Changing a nanobody against Rotatin, trial by trial

The target was Rotatin from Astrocoeniina, possibly a single domain of it: MDDGINANGKRGKILSPAANCSFAVQPFIKKLGHEVEEIRVRALKNILFKLDHKLVCAVDLVHEKQLLINLLKWFNFSNPPLKSEVLRLLQILSKVGSFI

The starting nanobody, numbered sequentially along its chain, was: QVQLVESGGGLVQAGGSLRLSCGASGTIFRFDIMGWYRQASGKQRELVASIDSDGDTNYADSVKGRFTISRDNAKNTVYLQMNSLKPEDTAVYYCKAIREYGDSYSVYWGQGTQVTVSS

Modelled complex:
Amino acid sequence: MDDGINANGKRGKILSPAANCSFAVQPFIKKLGHEVEEIRVRALKNILFKLDHKLVCAVDLVHEKQLLINLLKWFNFSNPPLKSEVLRLLQILSKVGSFI
Amino acid sequence: QVQLVESGGGLVQAGGSLRLSCGASGTIFRFDIMGWYRQASGKQRELVASIDSDGDTNYADSVKGRFTISRDNAKNTVYLQMNSLKPEDTAVYYCKAIREYGDSYSVYWGQGTQVTVSS
């Protein structure tokens, strides 16, 4: 397990990237499971944009259970869009995790 | 009483172009996401393209490079420019709009417009 980097309410640290990273993406992680397809798509693209521009850290995301759950649920929807982007996100996460 | 009204559908030869429009009536609030779905006979409705209020777009793989979605936020209107049309693009095209407020949302659908592409 990585460090559970969520800051103690974010107050104590100057700008802990790990704590800020995890907290900053939590709304998007939840929206990956949203019932409205366009909201799921927007959440996915936001997470990928932040990872691509190093605004969030993949090591802080790799152990978020809800992220994995919602990415797996993506393939359970009928005719889901952006399958290659979901696979790309899983690939990014797999590079920093030990496949735990 | 929000109503989405599609226009621009019709019959076109393969290789041709059509431009779909979808405007809202009944209420003047801005939608957060607008887009187009299509449903061919006997198939499930599928996302064709969507665009959010920041202008971020998404396209189905089958239409990338041929279709362009755009919106006019002031008019609360979304457009779909369809170029290089193929017979497999034949479907009823539905406008969809989403309004978000807090943790809530509303989904609106148009009644659909037929697009038929003949070979």

All structures and outcomes here are predictions from a structural model, and none was verified by experiment.

The first trial was I33R/S50E. The binder's I33, in CDR1, had packed against target E38, which S50 in CDR2 only grazed. The change seemed to hurt predicted binding badly. The variant had no reliable placement on the target, so its contacts could not be read. A glutamate close to E38 may have been repelled, or arginine may have fitted poorly in the isoleucine's space.

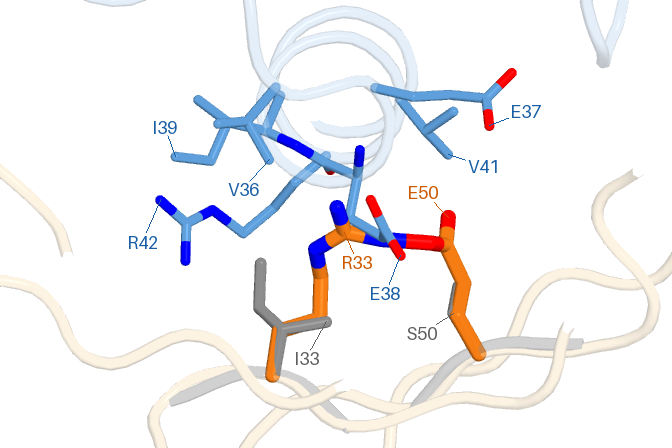
I33R/S50E overlaid on the earlier pose near target E37, E38 and R42, with old side chains gray, new ones orange and target residues blue. The close-ups each come from a single predicted structure, whose polar contacts are dashed; the text counts only contacts that most of the models share.

Next came I33L/N58S/Y105H. Besides I33 on target E38, this involved N58 in CDR2, which lay against target V41, and Y105 in CDR3, which covered target H34, E35 and V36 and hydrogen bonded to E35. In the starting design, the combination appeared strongly unfavorable to predicted binding. No dependable pose emerged. Reshaping several contacts at once probably cost too much packing.

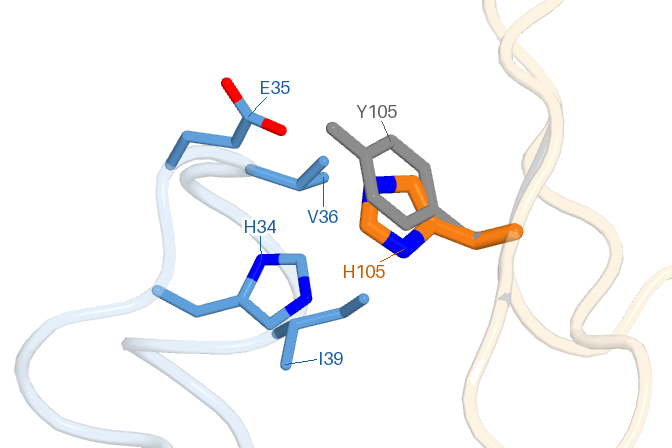
Y105H overlaid on the earlier pose, beside target H34, E35, V36 and I39.

In F29S/N58D, the binder's F29 in CDR1 had no lasting target contact, while N58 touched target V41. The variant was predicted to be less able to bind, and its position was uncertain. Aspartate would put a charge against a hydrophobic valine, though removing F29 could also have unsettled CDR1.

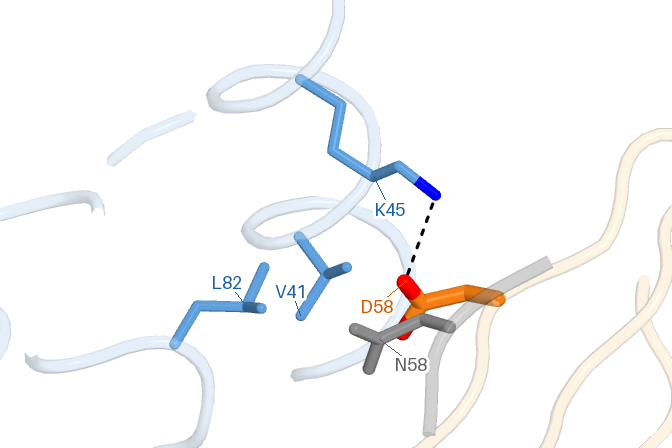
N58D with target V41, K45 and L82.

F29S/I98Y paired the same CDR1 change with one in CDR3, where I98 had rested on target V36 and E38. This seemed to hurt modelled binding severely, and the complex was not convincingly placed. Tyrosine may have been too bulky there, but F29S remained a suspect too.

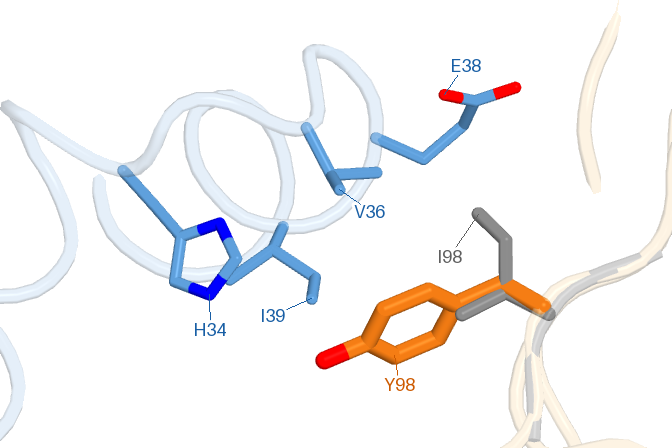
I98Y overlaid on the earlier pose, among target H34, V36, E38 and I39.

R30S/N58Y replaced the binder's R30, a CDR1 residue without a stable contact, and N58 beside target V41. The pair appeared strongly favorable to predicted binding, and became the current lead. S30 made no regular contact either, but Y58 spread across target V41, P81 and L82. The binder's I33 added target I39 and R42, while framework L47 gained target E38 and lost P81. An aromatic ring covering a hydrophobic patch was the likeliest explanation, although N58Y was never tested alone.

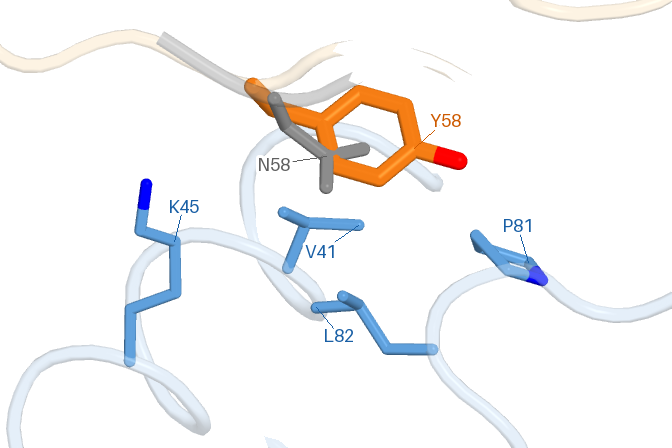
N58Y with target V41, K45, P81 and L82.

I33N/D54Y was built on that lead. The binder's I33 now packed on target E38, I39 and R42, and D54 in CDR2 had no persistent partner. The variant was expected to be much less able to bind, and gave no trustworthy pose. Polar asparagine was plausibly a poor substitute against I39 and the carbon stems of the charged residues, though D54Y may have contributed.

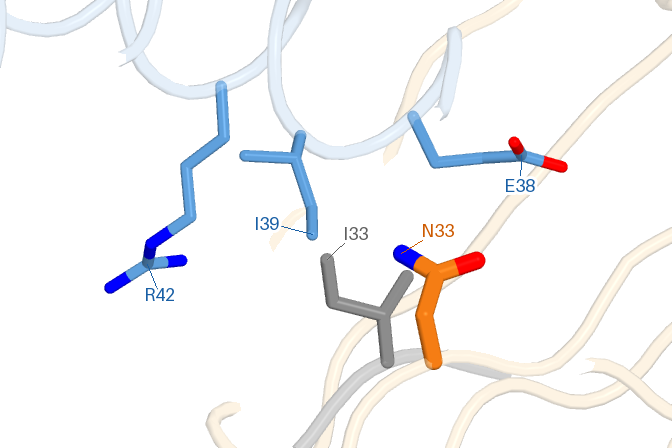
I33N with target E38, I39 and R42.

I33T/K96F changed the same isoleucine along with K96 in CDR3, which had packed against target E38 and formed a salt bridge with it. The change seemed to hurt predicted binding greatly, leaving the placement unresolved. Phenylalanine cannot balance the glutamate's charge, and threonine offers less nonpolar surface than isoleucine, so either could have mattered.

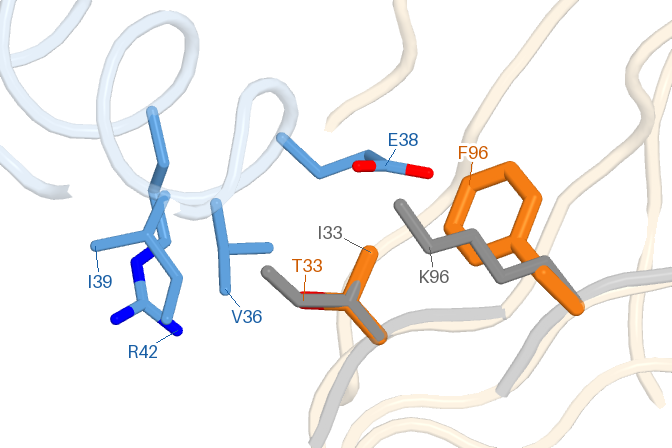
I33T/K96F overlaid on the earlier pose, near target V36, E38, I39 and R42.

Y58K/K96R swapped the binder's tyrosine on target V41, P81 and L82, and its lysine paired with target E38. In the current lead, this appeared very unfavorable to computed binding. There was no reliable pose to inspect. Arginine kept the positive charge, which cast suspicion on a lysine facing the hydrophobic patch, but arginine's larger head might not have fitted either.

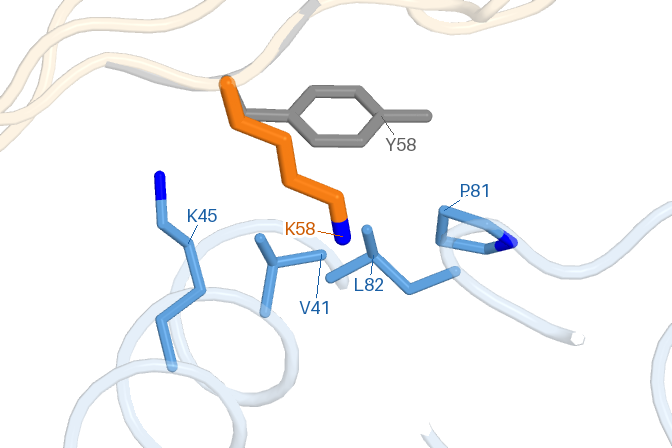
Y58K overlaid on the earlier pose, by target V41, K45, P81 and L82.

Y58W/K96G revisited those binder positions, on the V41 patch and at the E38 salt bridge respectively. The variant was predicted to be far less able to bind, and could not be placed with confidence. Glycine removed the charged side chain altogether, a plausible cause, so this said little about tryptophan at 58.

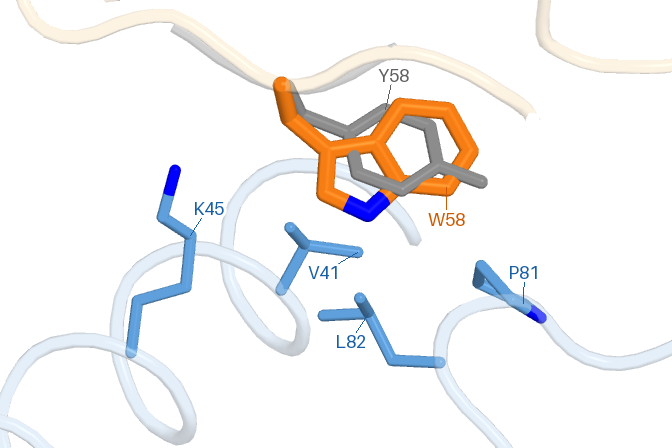
Y58W overlaid on the earlier pose, by target V41, K45, P81 and L82.

I33Y/I98K/Y105H changed the binder's I33 on target E38, I39 and R42, I98 on V36 and E38, and Y105 on H34 through V36. It seemed to hurt modelled binding badly, with no settled pose. Extra bulk, a charge beside V36 and a smaller ring could each have disrupted packing along this stretch.

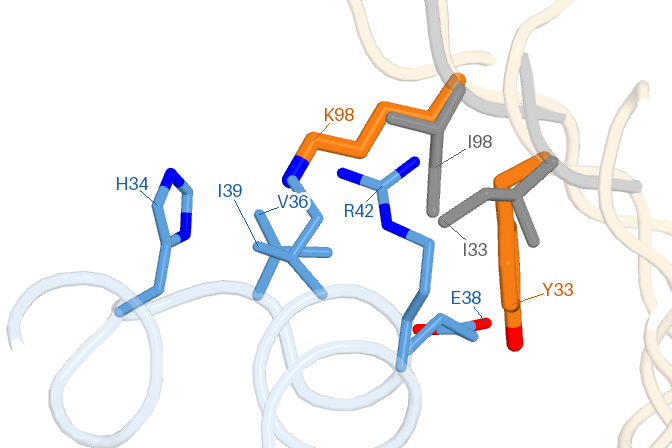
I33Y/I98K overlaid on the earlier pose, near target H34, V36, E38, I39 and R42.

D54G/D103Y replaced binder aspartates in CDR2 and CDR3, neither in regular contact with the target. The pair appeared unfavorable to predicted binding. Neither new residue found a partner. Framework Q44 gained target N79, and the binder's I33 lost target R42. These shifts did not clearly explain the decline.

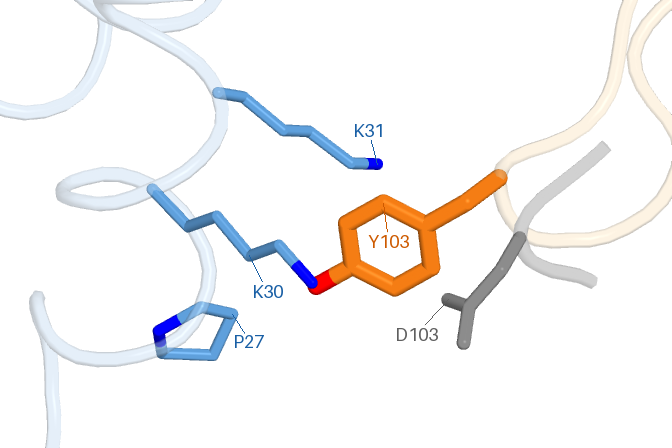
D103Y with target P27, K30 and K31.

I98V/Y105F trimmed the binder's I98, on target V36 and E38, and removed the Y105 hydroxyl, at a position hydrogen bonded to target E35. The variant was expected to be much less able to bind. The pose moved, with V98 holding only V36 and F105 keeping the ring contacts without the hydrogen bond. The binder's I33 also lost target I39, and its E100 lost a salt bridge to target K31. The hydroxyl may have helped position CDR3, though this pair could not separate the two changes.

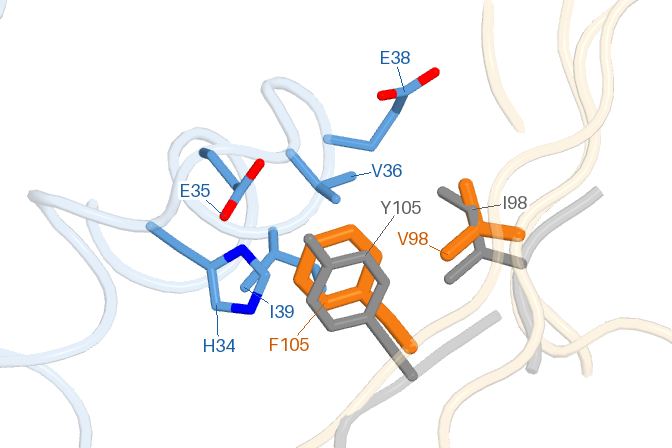
I98V/Y105F with target H34, E35, V36, E38 and I39.

D52N/D56Y/D103S neutralized three binder aspartates. In CDR2, D52 had brushed target R42 and D56 had a salt bridge with target K45, while D103 had no steady partner. The change seemed to hurt predicted binding severely, and the pose became unreliable. Shedding so much negative charge near a basic surface may have been responsible, without implying that any one aspartate was essential.

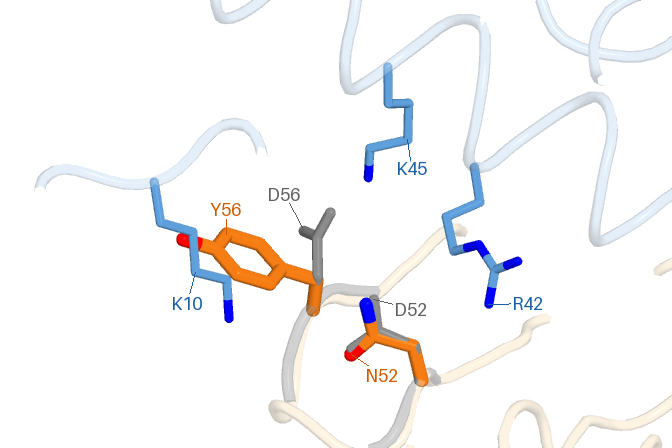
D52N/D56Y overlaid on the earlier pose, near target K10, R42 and K45.

D52Q/D103Q again changed the binder aspartate that skimmed target R42 and the unpartnered one in CDR3. In the current lead, this appeared about neutral for predicted binding, and it was not kept. Q52 packed on R42 as the binder's I33 lost that contact, and Q103 just reached target K30. The exchange may have roughly cancelled out, and neither charge seemed necessary in this lead.

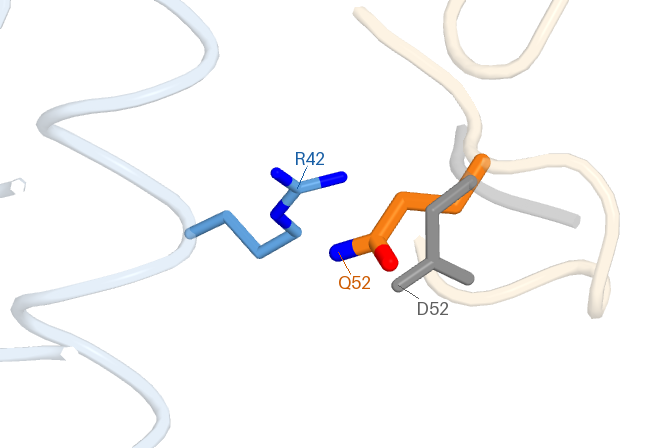
D52Q with target R42.

S53N/I98V/V107Q changed the binder's S53, a CDR2 residue with no stable contact, I98 on target V36 and E38, and V107 in CDR3, which grazed V36. The variant was predicted to be better able to bind, and became the current lead. V98 kept V36 and traded E38 for I39, while N53 stayed unpartnered and Q107 still only brushed V36. Valine may have suited that hydrophobic pair, but the credit belonged to the set. Its presence here suggested that Y105F had been the larger problem in I98V/Y105F.

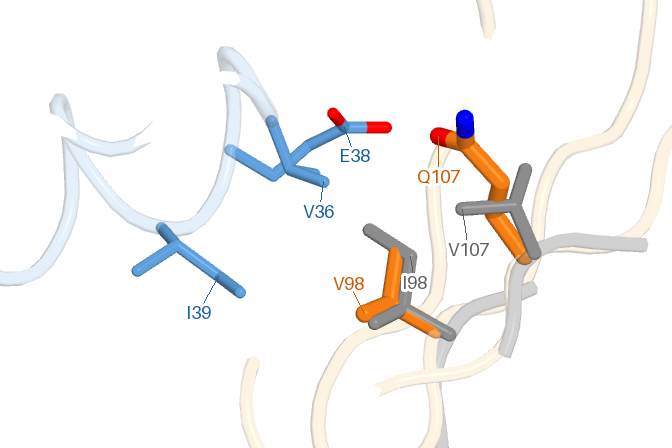
I98V/V107Q with target V36, E38 and I39.

D32E/E100M altered the binder's D32 in CDR1, lightly touching target R42, and E100 in CDR3, which bridged to target K31 and R42 and packed on I39. The change seemed to hurt computed binding. E32 had no lasting contact, and M100 retained only I39. The binder's I33 and V98 both lost I39, although its D52 gained a salt bridge to R42 and framework Q44 and R45 reached target N79. The lost salt bridges and packing probably went insufficiently compensated.

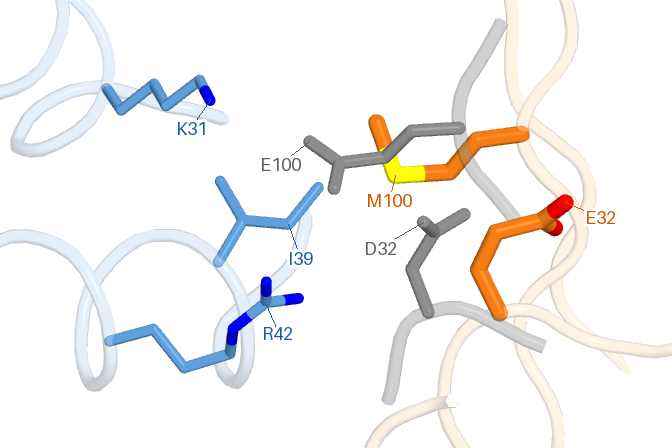
D32E/E100M with target K31, I39 and R42.

D56W/E100H changed the binder's D56, which had no steady contact in this lead, and E100, with its links to target K31, I39 and R42. The pair appeared favorable to predicted binding, and became the current lead. W56 lay against target R42 and K45, while H100 had no regular contact. The binder's D52 bridged to R42, Q44 packed on target N79, and R45 made a backbone hydrogen bond to N79. Its I33, Y58 and V98 lost target R42, P81 and I39, respectively.

Since D32E/E100M had gained the same D52 and N79 contacts, W56 was the more likely source of the benefit, though it was not isolated. A tryptophan ring can cover the long stems of arginine and lysine and interact favorably with their positive charges.

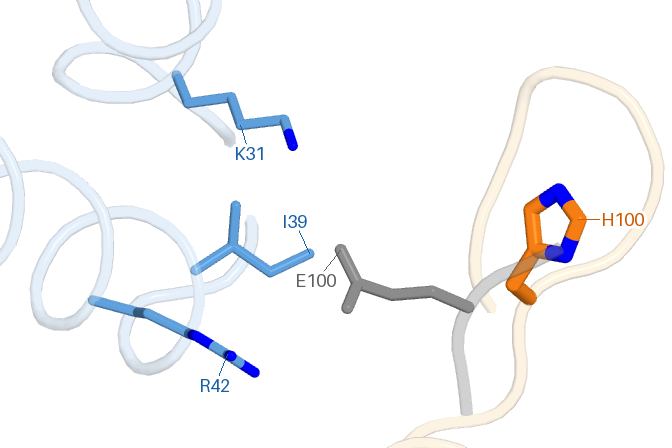
E100H with target K31, I39 and R42.

W56E/Y58M replaced the binder's W56 on target R42 and K45, and Y58, now on target V41, K45 and L82. The variant was expected to be far less able to bind, and yielded no credible pose. A complementary charge and a flexible hydrophobic chain apparently could not stand in for the two rings.

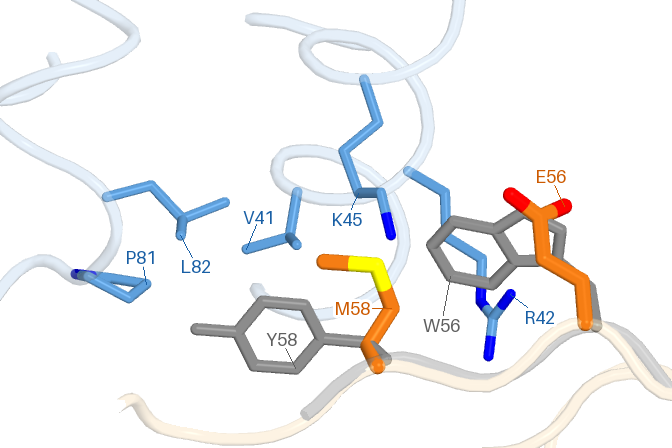
W56E/Y58M overlaid on the earlier pose, near target V41, R42, K45, P81 and L82.

The best design overall carried R30S/S53N/D56W/N58Y/I98V/E100H/V107Q. It had a confidently modelled interface and was predicted to bind far better than the start: QVQLVESGGGLVQAGGSLRLSCGASGTIFSFDIMGWYRQASGKQRELVASIDNDGWTYYADSVKGRFTISRDNAKNTVYLQMNSLKPEDTAVYYCKAVRHYGDSYSQYWGQGTQVTVSS

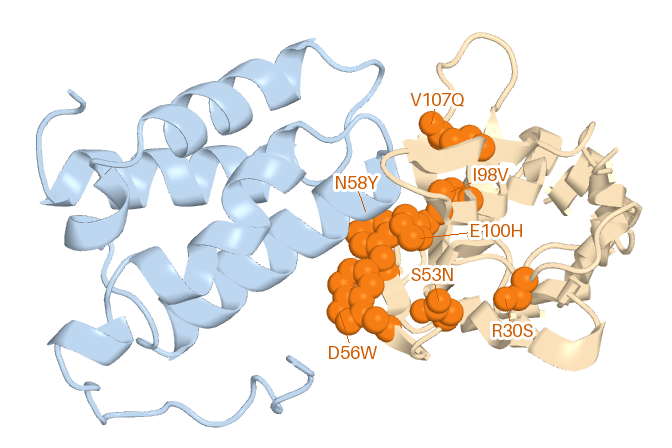
The final complex, with the target pale blue, the binder pale orange and side chains differing from the start as orange spheres.

For this target, the predictions favored aromatic cover from CDR2, with Y58 on target V41, K45 and L82, and W56 on target R42 and K45. The binder's D52 and D54 also formed salt bridges with R42 in the final model. Around target E38, they favored retaining the binder's K96 for charge pairing, I33 for packing that extended to I39, and framework Y37 for hydrogen bonds to E37 and E38. Target V36 suited a compact hydrophobic residue at binder position 98, alongside Y105, whose ring ended on target H34, V36 and I39 without its earlier E35 hydrogen bond. Framework L47 added packing on E38, and Q44 and R45 held target N79.

The predictions disfavored variants that replaced the binder's I33, K96 or Y105, put charge at 58 or bulk or charge at 98, or removed both CDR2 rings. The salt bridges from E100 seemed expendable when W56 came in. Every trial combined changes, so these preferences applied more securely to the combinations than to any single residue.